User: How can a nanobody grip a helical surface where greasy side chains lie among charged ones, beside a loop with backbone groups to satisfy? My target is a Fido domain-containing protein from Lentilactobacillus.

Target: MNYLTKDDLIEINRLVIAAAQEGTVGVADPHGLETIVQQPSQQFFGREAYPNIWLKAAFLLQKITKKPVFFDGNKRTAFMATAFFLDLNNYSLKVSAQDGQDLVMETTLSADTEEQMVKIALFIKENSTLITR

Starting nanobody: QVQLVESGGGMVQPGGSLRLSCAASGFTFSDYVMSWVRRAPGKGPEWVSSISKSGRFKLYADSVKGRFTISRDNAKNTLYLQMNSLKPEDTALYYCAKGSKGYSIERDDWGQGTQVTVSS

Co-folded model of the target and the binder:
């Protein structure tokens, strides 16, 4: 399993701000960012907290969306980080721009819970395909 | 002095390919997000693609996804755009753009552009 680093998330945030040509680059919550980076690989008592790629991807989407760690671009950063994490692990997220926007808005409007994270994970799994390299 | 020099443009038939290059000097290239922007005749600028400082992360406009590939070589201070399956709608002047270091985006750091013409 290949994970995004803290510097990767900062790079992704800078990238989405540059592409939009608006907003302020930067980390508003450094402690929150460190937590988000460490949790997808976290183990407790020899078991992974997020035991499959779909839950790890859903964690990134949900936590970056719900707890904005950047000054701007948190929603776009959350979506693109999720897509890049999947790509780093040989999956392509196959959603339209509208479906991606709807996913982020649904995540924004829903509760920050494990139940919702599972729903996000199922959506991501249903809309991802294995990349043959 | 920031300098961005685009090259590799030309005239091609629909379905053809071109590879654009942008030679950068006067700044630490690897510290910046780099972008391609295009301007079609009689239209305003249209963002095409951006690439992160390390080159690991790439974004594309919907109109070019799957056909264009952005890349960079930080050792050579060069930005690239591989354009495949070209369409008449891709006819434009293509500019290399330097992203900002810090908290703002500096659109004024563009090159002179290279012309791409896709004849129907």
């Amino acid at each position: 399993m290949n994970y995004l680093t803290k510097d990767d998330l900062i790079e992704i945030n800078r990238l989405v701000i540059a592409a939009a040509q608006e907003g302020t680059v930067g980390v508003a919550d450094p402690h929150g960012l460190e937590t988000i980076v460490q949790q997808p690989s976290q183990q407790f008592f020899g078991r992974e907290a997020y035991p499959n790629i779909w839950l790890k991807a859903a964690f990134l989407l949900q936590k970056i969306t719900k707890k904005p760690v950047f000054f701007d671009g948190n929603k776009r950063t959350a979506f693109m980080a999720t897509a890049f994490f999947l790509d780093l692990n040989n999956y392509s997220l196959k959603v339209s721009a509208q479906d991606g926007q709807d996913l982020v808005m649904e995540t924004t409007l829903s509760a920050d819970t494990e139940e919702q994270m599972v729903k996000i994970a199922l959506f991501i799994k249903e809309n991802s395909t294995l990349i043959t390299r | 002095q920031v300098q961005l020099v685009e090259s590799g443009g030309g005239m091609v038939q629909p379905g053809g390919s071109l590879r654009l290059s942008c030679a950068a000097s006067g700044f630490t290239f690897s510290d910046y997000v780099m972008s391609w922007v295009r301007r079609a005749p009689g239209k305003g600028p249209e963002w095409v693609s951006s690439i992160s400082k390390s080159g690991r992360f790439k974004l594309y406009a919907d109109s070019v996804k799957g056909r264009f590939t952005i890349s960079r070589d930080n050792a050579k201070n060069t930005l690239y755009l591989q354009m495949n399956s070209l369409k008449p709608e891709d006819t434009a002047l293509y500019y290399c753009a330097k992203g900002s270091k810090g908290y703002s985006i500096e659109r004024d750091d563009w090159g002179q552009g290279t012309q791409v013409t896709v004849s129907s």

Advisor: It has to cover the hydrocarbon without leaving polar groups buried and unpaired. At the start, its CDR2 loop lies against the target helix around Glu11 and Leu15, while CDR3 reaches the target loop at Gln21 and Thr24. Numbering is sequential along each chain, not by an antibody scheme. All structures and effects here are computed, not measured.

User: For the first step, tell me what Ile51→Leu + Lys58→Thr + Leu59→Ser does to affinity.

Advisor: In CDR2, Leu59 rests on the target's Leu15, Val16 and Met80, while Ile51 and Lys58 only graze the surface. Predicted affinity falls, so the starting design stays. No reliable pose emerges, but a small polar serine plausibly leaves that greasy patch uncovered.

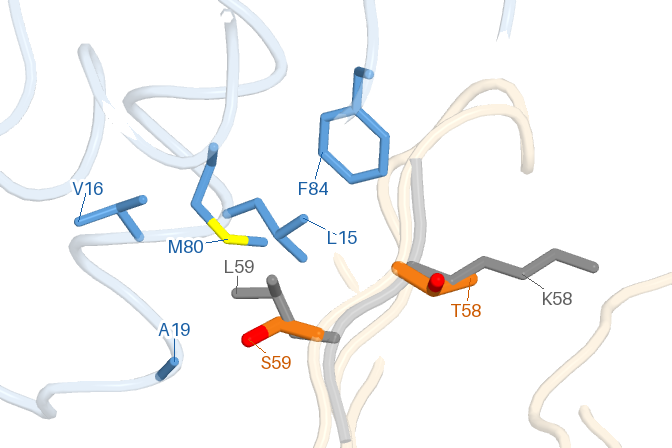
Leu59→Ser and Lys58→Thr, with old side chains gray, new ones orange, and target Leu15, Val16, Met80 and Phe84 blue. Each close-up shows one of several predicted models, with close polar atoms joined by dashes; the text follows the consensus of the predictions, so the two can differ.

User: Would Tyr103→Lys hurt how the binder sticks?

Advisor: Tyr103, in CDR3, lies against target Thr24. The mutation should actually help, giving the best design so far. Lysine only brushes target Gly23, Thr24 and Val25, so the contacts do not explain the gain.

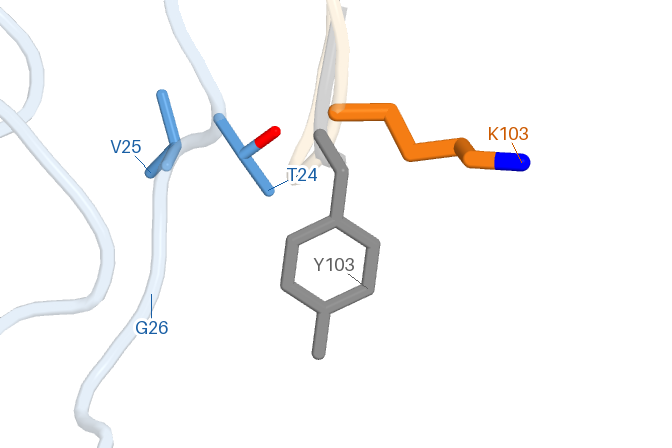
Tyr103→Lys beside target Thr24, Val25 and Gly26.

User: Does Phe57→Arg + Ile105→Thr do anything to binding?

Advisor: Phe57 of CDR2 nestles among target Leu4, Asp8, Glu11, Ile12 and Phe84; Ile105 of CDR3 skims Gln21 and Glu22. The pair greatly weakens predicted binding and is dropped. The pose is uncertain, though putting a charge in the ring's partly hydrophobic seat is a likely cost.

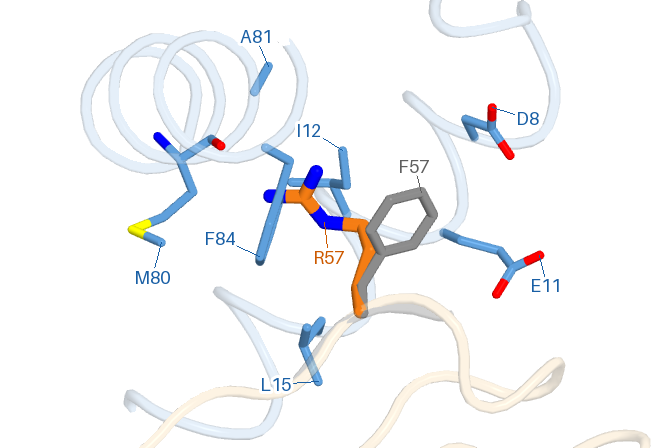
Phe57→Arg, overlaid on the earlier pose, among target Asp8, Glu11, Ile12 and Phe84.

User: Should Ile105→Lys + Glu106→Tyr go into the affinity-maturation round?

Advisor: Ile105 hardly reaches the target loop, and its neighbor Glu106 has no lasting contact. Yes, the pair is predicted to boost binding, and both join Lys103. Tyr106 lies against target Ile17, Ala18, Gln21 and Glu22, and backbone hydrogen bonds link it to target Gly23 and binder Ser104 to target Val25. Lys105 makes little contact, so tyrosine looks the likelier contributor.

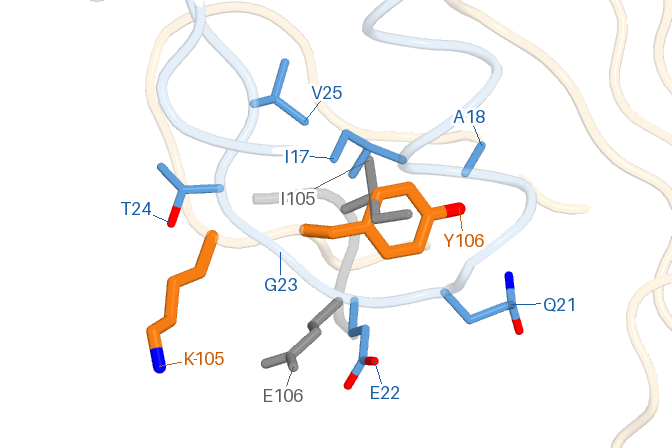
Glu106→Tyr and Ile105→Lys near target Ile17, Ala18 and Gln21 through Val25, with the old binder overlaid on the new pose.

User: What does Tyr106→Leu do to affinity?

Advisor: Tyr106 spans the end of the target helix and the adjoining loop. Replacing it lowers predicted affinity, so tyrosine stays. Leucine only grazes target Gln21 and lacks the bond to Gly23. This single mutation suggests that hydrophobicity is not enough, and that the broad ring helps seat the backbone.

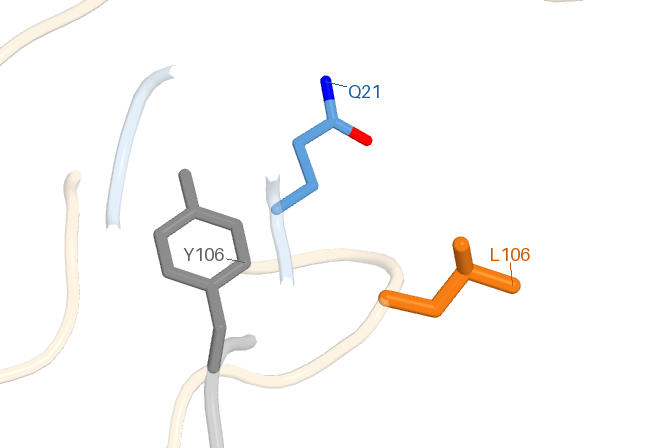
Tyr106→Leu near target Gln21, with the old binder overlaid on the new pose.

User: Would Ser104→Asp hurt binding?

Advisor: Ser104 pairs its backbone with that of target Val25. Yes, the mutation is predicted to hurt badly and is left out. Aspartate finds no stable contact, and binder Tyr106 loses its hold on target Ala18 and Gly23. A carboxylate may be costly to bring against a target loop that already carries Glu22.

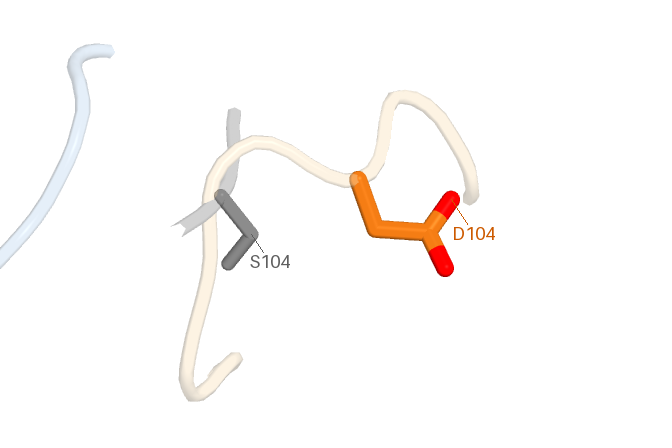
Ser104→Asp, with the old binder overlaid on the new pose and no target residue close enough to draw.

User: Does Lys105→Pro + Tyr106→Gly affect binding at all?

Advisor: Lys105 brushes target Gly23 and Thr24, while Tyr106 covers the junction of helix and loop. Modelled binding weakens, and neither mutation is kept. Proline scarcely meets Gly23, glycine makes no lasting contact, and binder Ser104 loses its bond to Val25. Removing the ring probably loosens CDR3, although proline may also distort it.

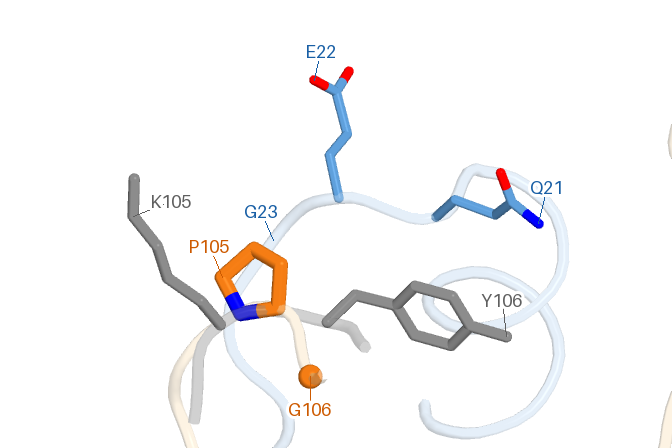
Tyr106→Gly and Lys105→Pro near target Gln21, Glu22 and Gly23, with the old binder overlaid on the new pose.

User: Should Lys53→Tyr + Lys58→Met + Ser104→Gly go forward?

Advisor: Lys53 of CDR2 contacts target Glu11 but sits near the positive Arg14. Lys58 skims target Leu15 and Phe84, and Ser104 bonds to Val25. Yes, computed binding improves, and all three enter the best design so far. Tyr53 rests against Glu11 and Arg14, while Met58 and Gly104 keep their predecessors' contacts. Relief of charge repulsion is a plausible reason, though this step does not isolate it.

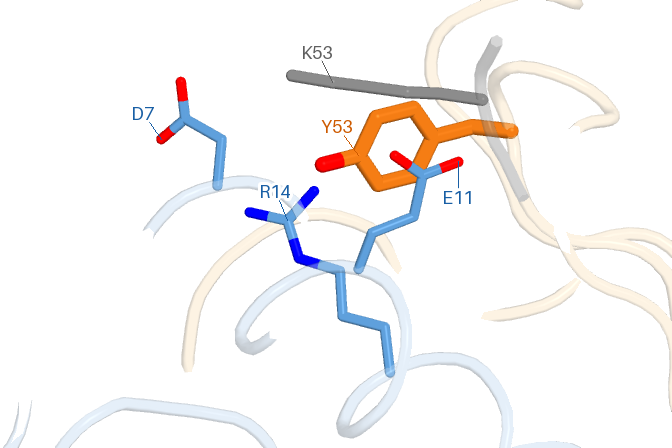
Lys53→Tyr beside target Asp7, Glu11 and Arg14.

User: Tell me what Ser50→Tyr + Ser52→Arg does to affinity.

Advisor: In CDR2, Ser50 lightly touches target Leu15, Ala18 and Ala19, and Ser52 hydrogen-bonds to Glu11. Predicted affinity drops sharply, so both serines stay. The binder adopts another pose, with Tyr50 hydrogen-bonded to target Asp8 and Arg52 forming a salt bridge there. The larger side chains probably cannot fit the original arrangement, and new polar contacts need not repay its loss.

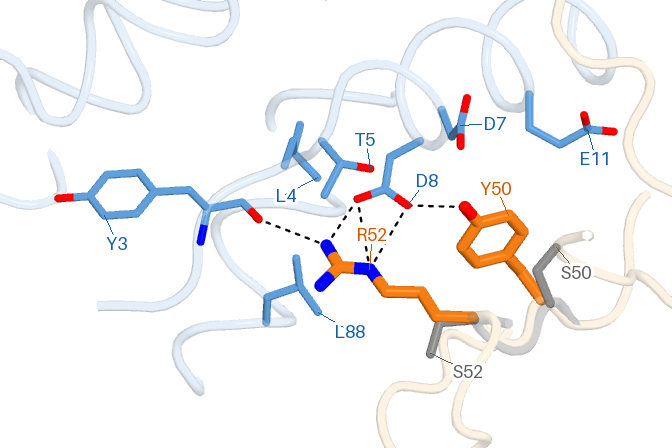
Ser52→Arg and Ser50→Tyr near target Tyr3, Asp8 and Glu11, with the old binder overlaid on the new pose.

User: Would Leu59→Trp + Ser100→Leu hurt the binder's grip?

Advisor: Leu59 covers target Leu15, Val16 and Met80; Ser100 of CDR3 just reaches Val25. Yes, a large loss is predicted, and the pair is discarded. In a shifted pose, Trp59 meets target Leu15 and Phe84, Leu100 meets Ala19, and binder Val33 comes off the helix. Extra bulk at either position may force the shift.

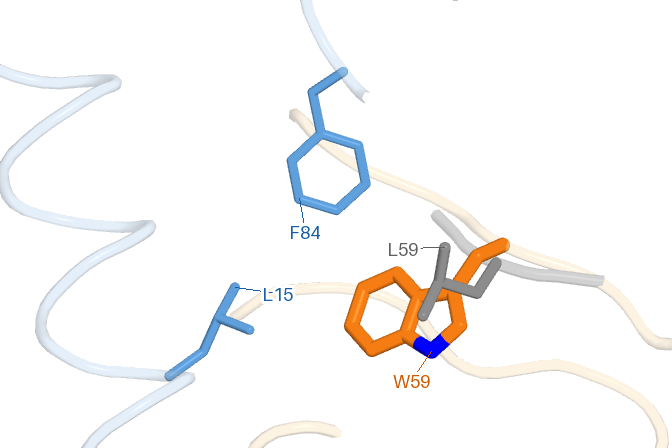
Leu59→Trp near target Leu15 and Phe84, with the old binder overlaid on the new pose.

User: Does Gly55→His + Phe57→His change binding?

Advisor: Gly55 of CDR2 grazes target Glu11, and Phe57 sits against Asp8, Glu11, Ile12 and Phe84. Binding is expected to weaken greatly, so neither is adopted. His57 occupies much the same place and even hydrogen-bonds to Glu11, while His55 has no stable partner. A more polar ring may suit this seat poorly, or the loop may need glycine's flexibility.

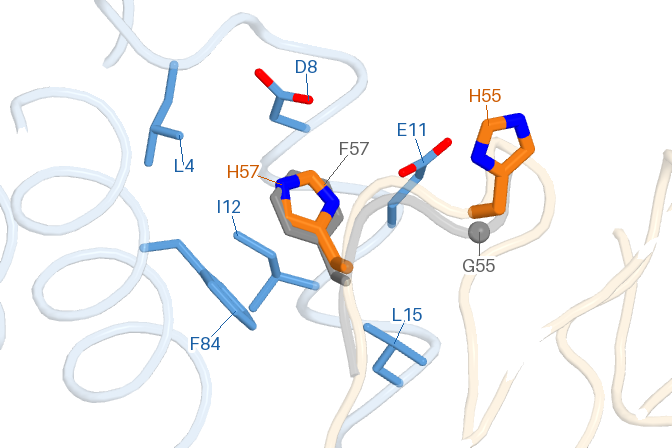
Phe57→His and Gly55→His with target Asp8, Glu11, Ile12, Leu15 and Phe84.

User: Does Gly104→Pro belong in the maturation round?

Advisor: Gly104 makes the backbone bond to target Val25. The mutation is optional: predicted binding is about the same, and glycine stays. Proline, which has no backbone NH, gives up that bond and leans on target Gln21. Other contacts rearrange, including a new bond from binder Asp31 to target Arg14, which may offset the loss.

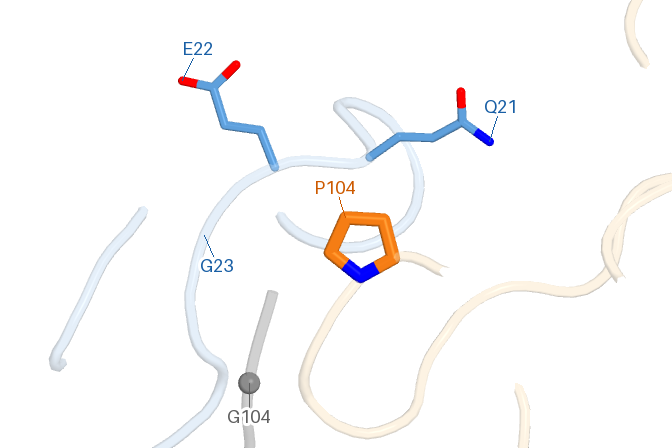
Gly104→Pro near target Gln21, Glu22 and Gly23, with the old binder overlaid on the new pose.

User: What does Val33→Met + Arg56→Lys + Gly102→Val do to affinity?

Advisor: Val33 of CDR1 rests on target Arg14, Leu15 and Ala18. Arg56 of CDR2 forms a salt bridge with Asp8, and Gly102 of CDR3 skims Arg14 and Val25. Computed affinity falls steeply, and the set is rejected. Met33 and Lys56 retain those partners, but Val102 has no steady contact and binder Tyr106 loses target Glu22 and Gly23. Added bulk may displace CDR3, though no single mutation can be blamed.

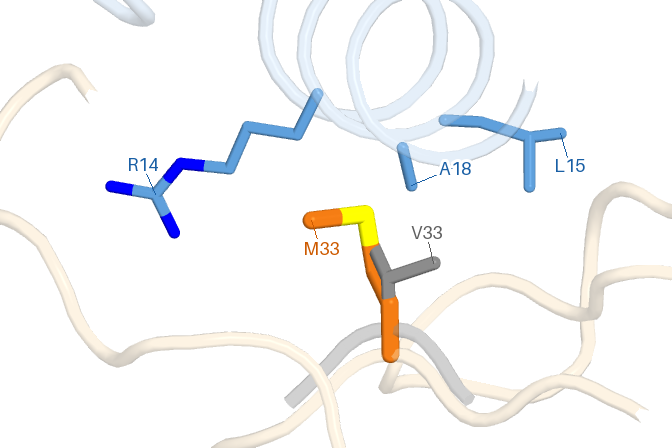
Val33→Met against target Arg14, Leu15 and Ala18.

User: Would Phe57→Asn + Tyr106→Thr hurt how it sticks?

Advisor: Phe57 sits by target Ile12 and Phe84, and Tyr106 by Ile17, Ala18 and the loop. Yes, it is predicted to hurt severely, so both rings stay. The binder docks differently, with Asn57 touching target Phe84 and bonding to Asp87, and Thr106 unengaged. Small polar groups apparently cannot replace both aromatic surfaces.

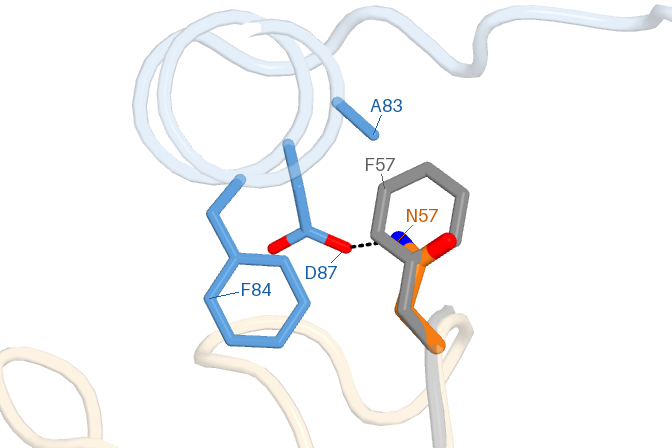
Phe57→Asn near target Ala83, Phe84 and Asp87, with the old binder overlaid on the new pose.

User: Does Gly102→Asp + Asp108→Ser do anything to binding?

Advisor: Gly102 lightly touches target Arg14 and Val25, and Asp108, also in CDR3, hydrogen-bonds to Gln21. The pair is predicted to be roughly neutral and is not carried forward. Asp102 only brushes Val25, and Ser108 loses the hydrogen bond. That bond may be worth little, or new contact between binder Tyr106 and Val25 may compensate.

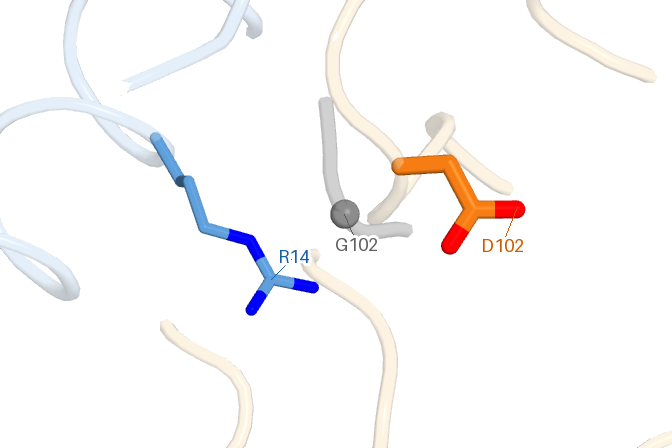
Gly102→Asp beside target Arg14.

User: Should Ser52→Leu go into the round?

Advisor: Ser52 sits against target Glu11 and hydrogen-bonds to it. No, the mutation badly undermines predicted binding, so serine stays. There is no dependable pose to inspect, but leucine removes a hydroxyl and adds bulk beside a carboxylate. Together with the earlier arginine variant, this suggests a tight, polar position.

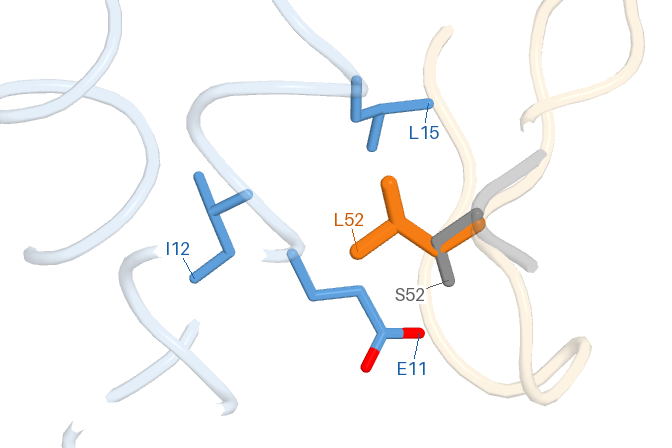
Ser52→Leu, overlaid on the earlier pose, near target Glu11, Ile12 and Leu15.

User: Tell me what Tyr53→Leu + Lys105→Ile + Tyr106→Glu does to affinity.

Advisor: Tyr53 lies on target Glu11 and Arg14, Lys105 grazes Gly23 and Thr24, and Tyr106 bridges helix and loop. Predicted affinity decreases, and the best design so far stands. Leu53 keeps the same partners, but Ile105 and Glu106 make no lasting contact, and binder Gly104 loses its bond to Val25. That fits the other replacements of Tyr106.

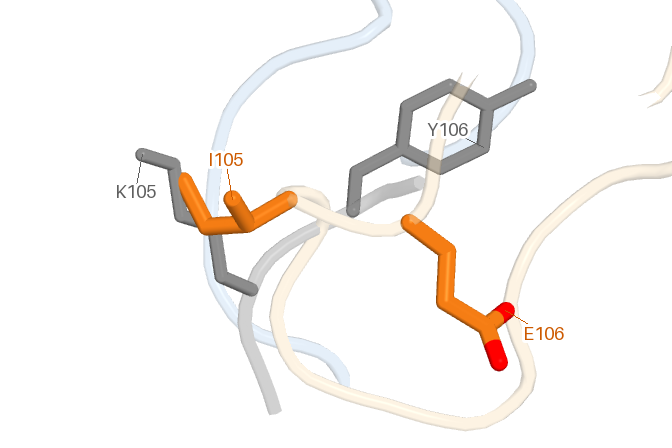
Tyr106→Glu and Lys105→Ile, with the old binder overlaid on the new pose and no target residue close enough to draw.

User: Which design comes out best overall?

Advisor: The one carrying Lys53→Tyr + Lys58→Met + Tyr103→Lys + Ser104→Gly + Ile105→Lys + Glu106→Tyr. It is predicted to bind far better than the start, and its interface is modelled with confidence.

Final sequence: QVQLVESGGGMVQPGGSLRLSCAASGFTFSDYVMSWVRRAPGKGPEWVSSISYSGRFMLYADSVKGRFTISRDNAKNTLYLQMNSLKPEDTALYYCAKGSKGKGKYRDDWGQGTQVTVSS

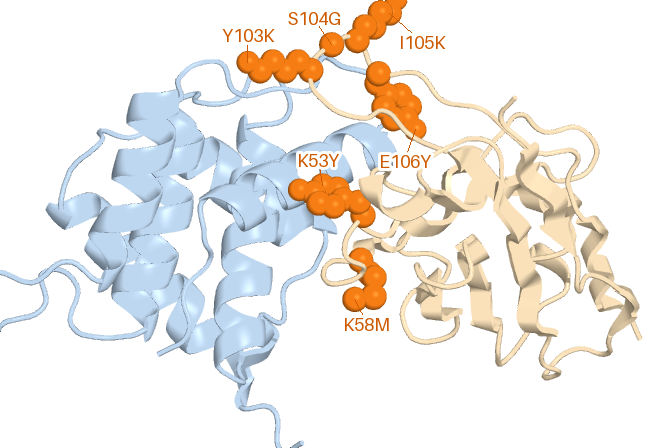
The whole final complex, with the target pale blue, the binder pale orange, and side chains that differ from the start as orange spheres.

User: So what does this target want from a binder?

Advisor: The predictions favor hydrophobic side chains of matched size on the helices: Phe57 against target Ile12 and Phe84, Leu59 against Leu15, Val16 and Met80, Val33 against Leu15 and Ala18, and framework Trp47 against Ala19. That evidence is indirect, since the first three change only alongside other mutations and Trp47 never changes.

Around the target's charges, they favor a small hydrogen-bonding serine at binder position 52, which joins Ser54 in holding Glu11. Binder Arg56 pairs with target Asp8, and an uncharged Tyr53 seems to suit the space beside Arg14.

At the target loop, they favor an aromatic Tyr106 on the binder, with its backbone bonded to Gly23. Binder position 104 accepts serine, glycine or proline, and 103 does better with lysine than tyrosine. The changes to avoid are aspartate at 104, bulk at 52, loss of the ring at 106, and probably polar residues at 57 or a much smaller or larger side chain at 59.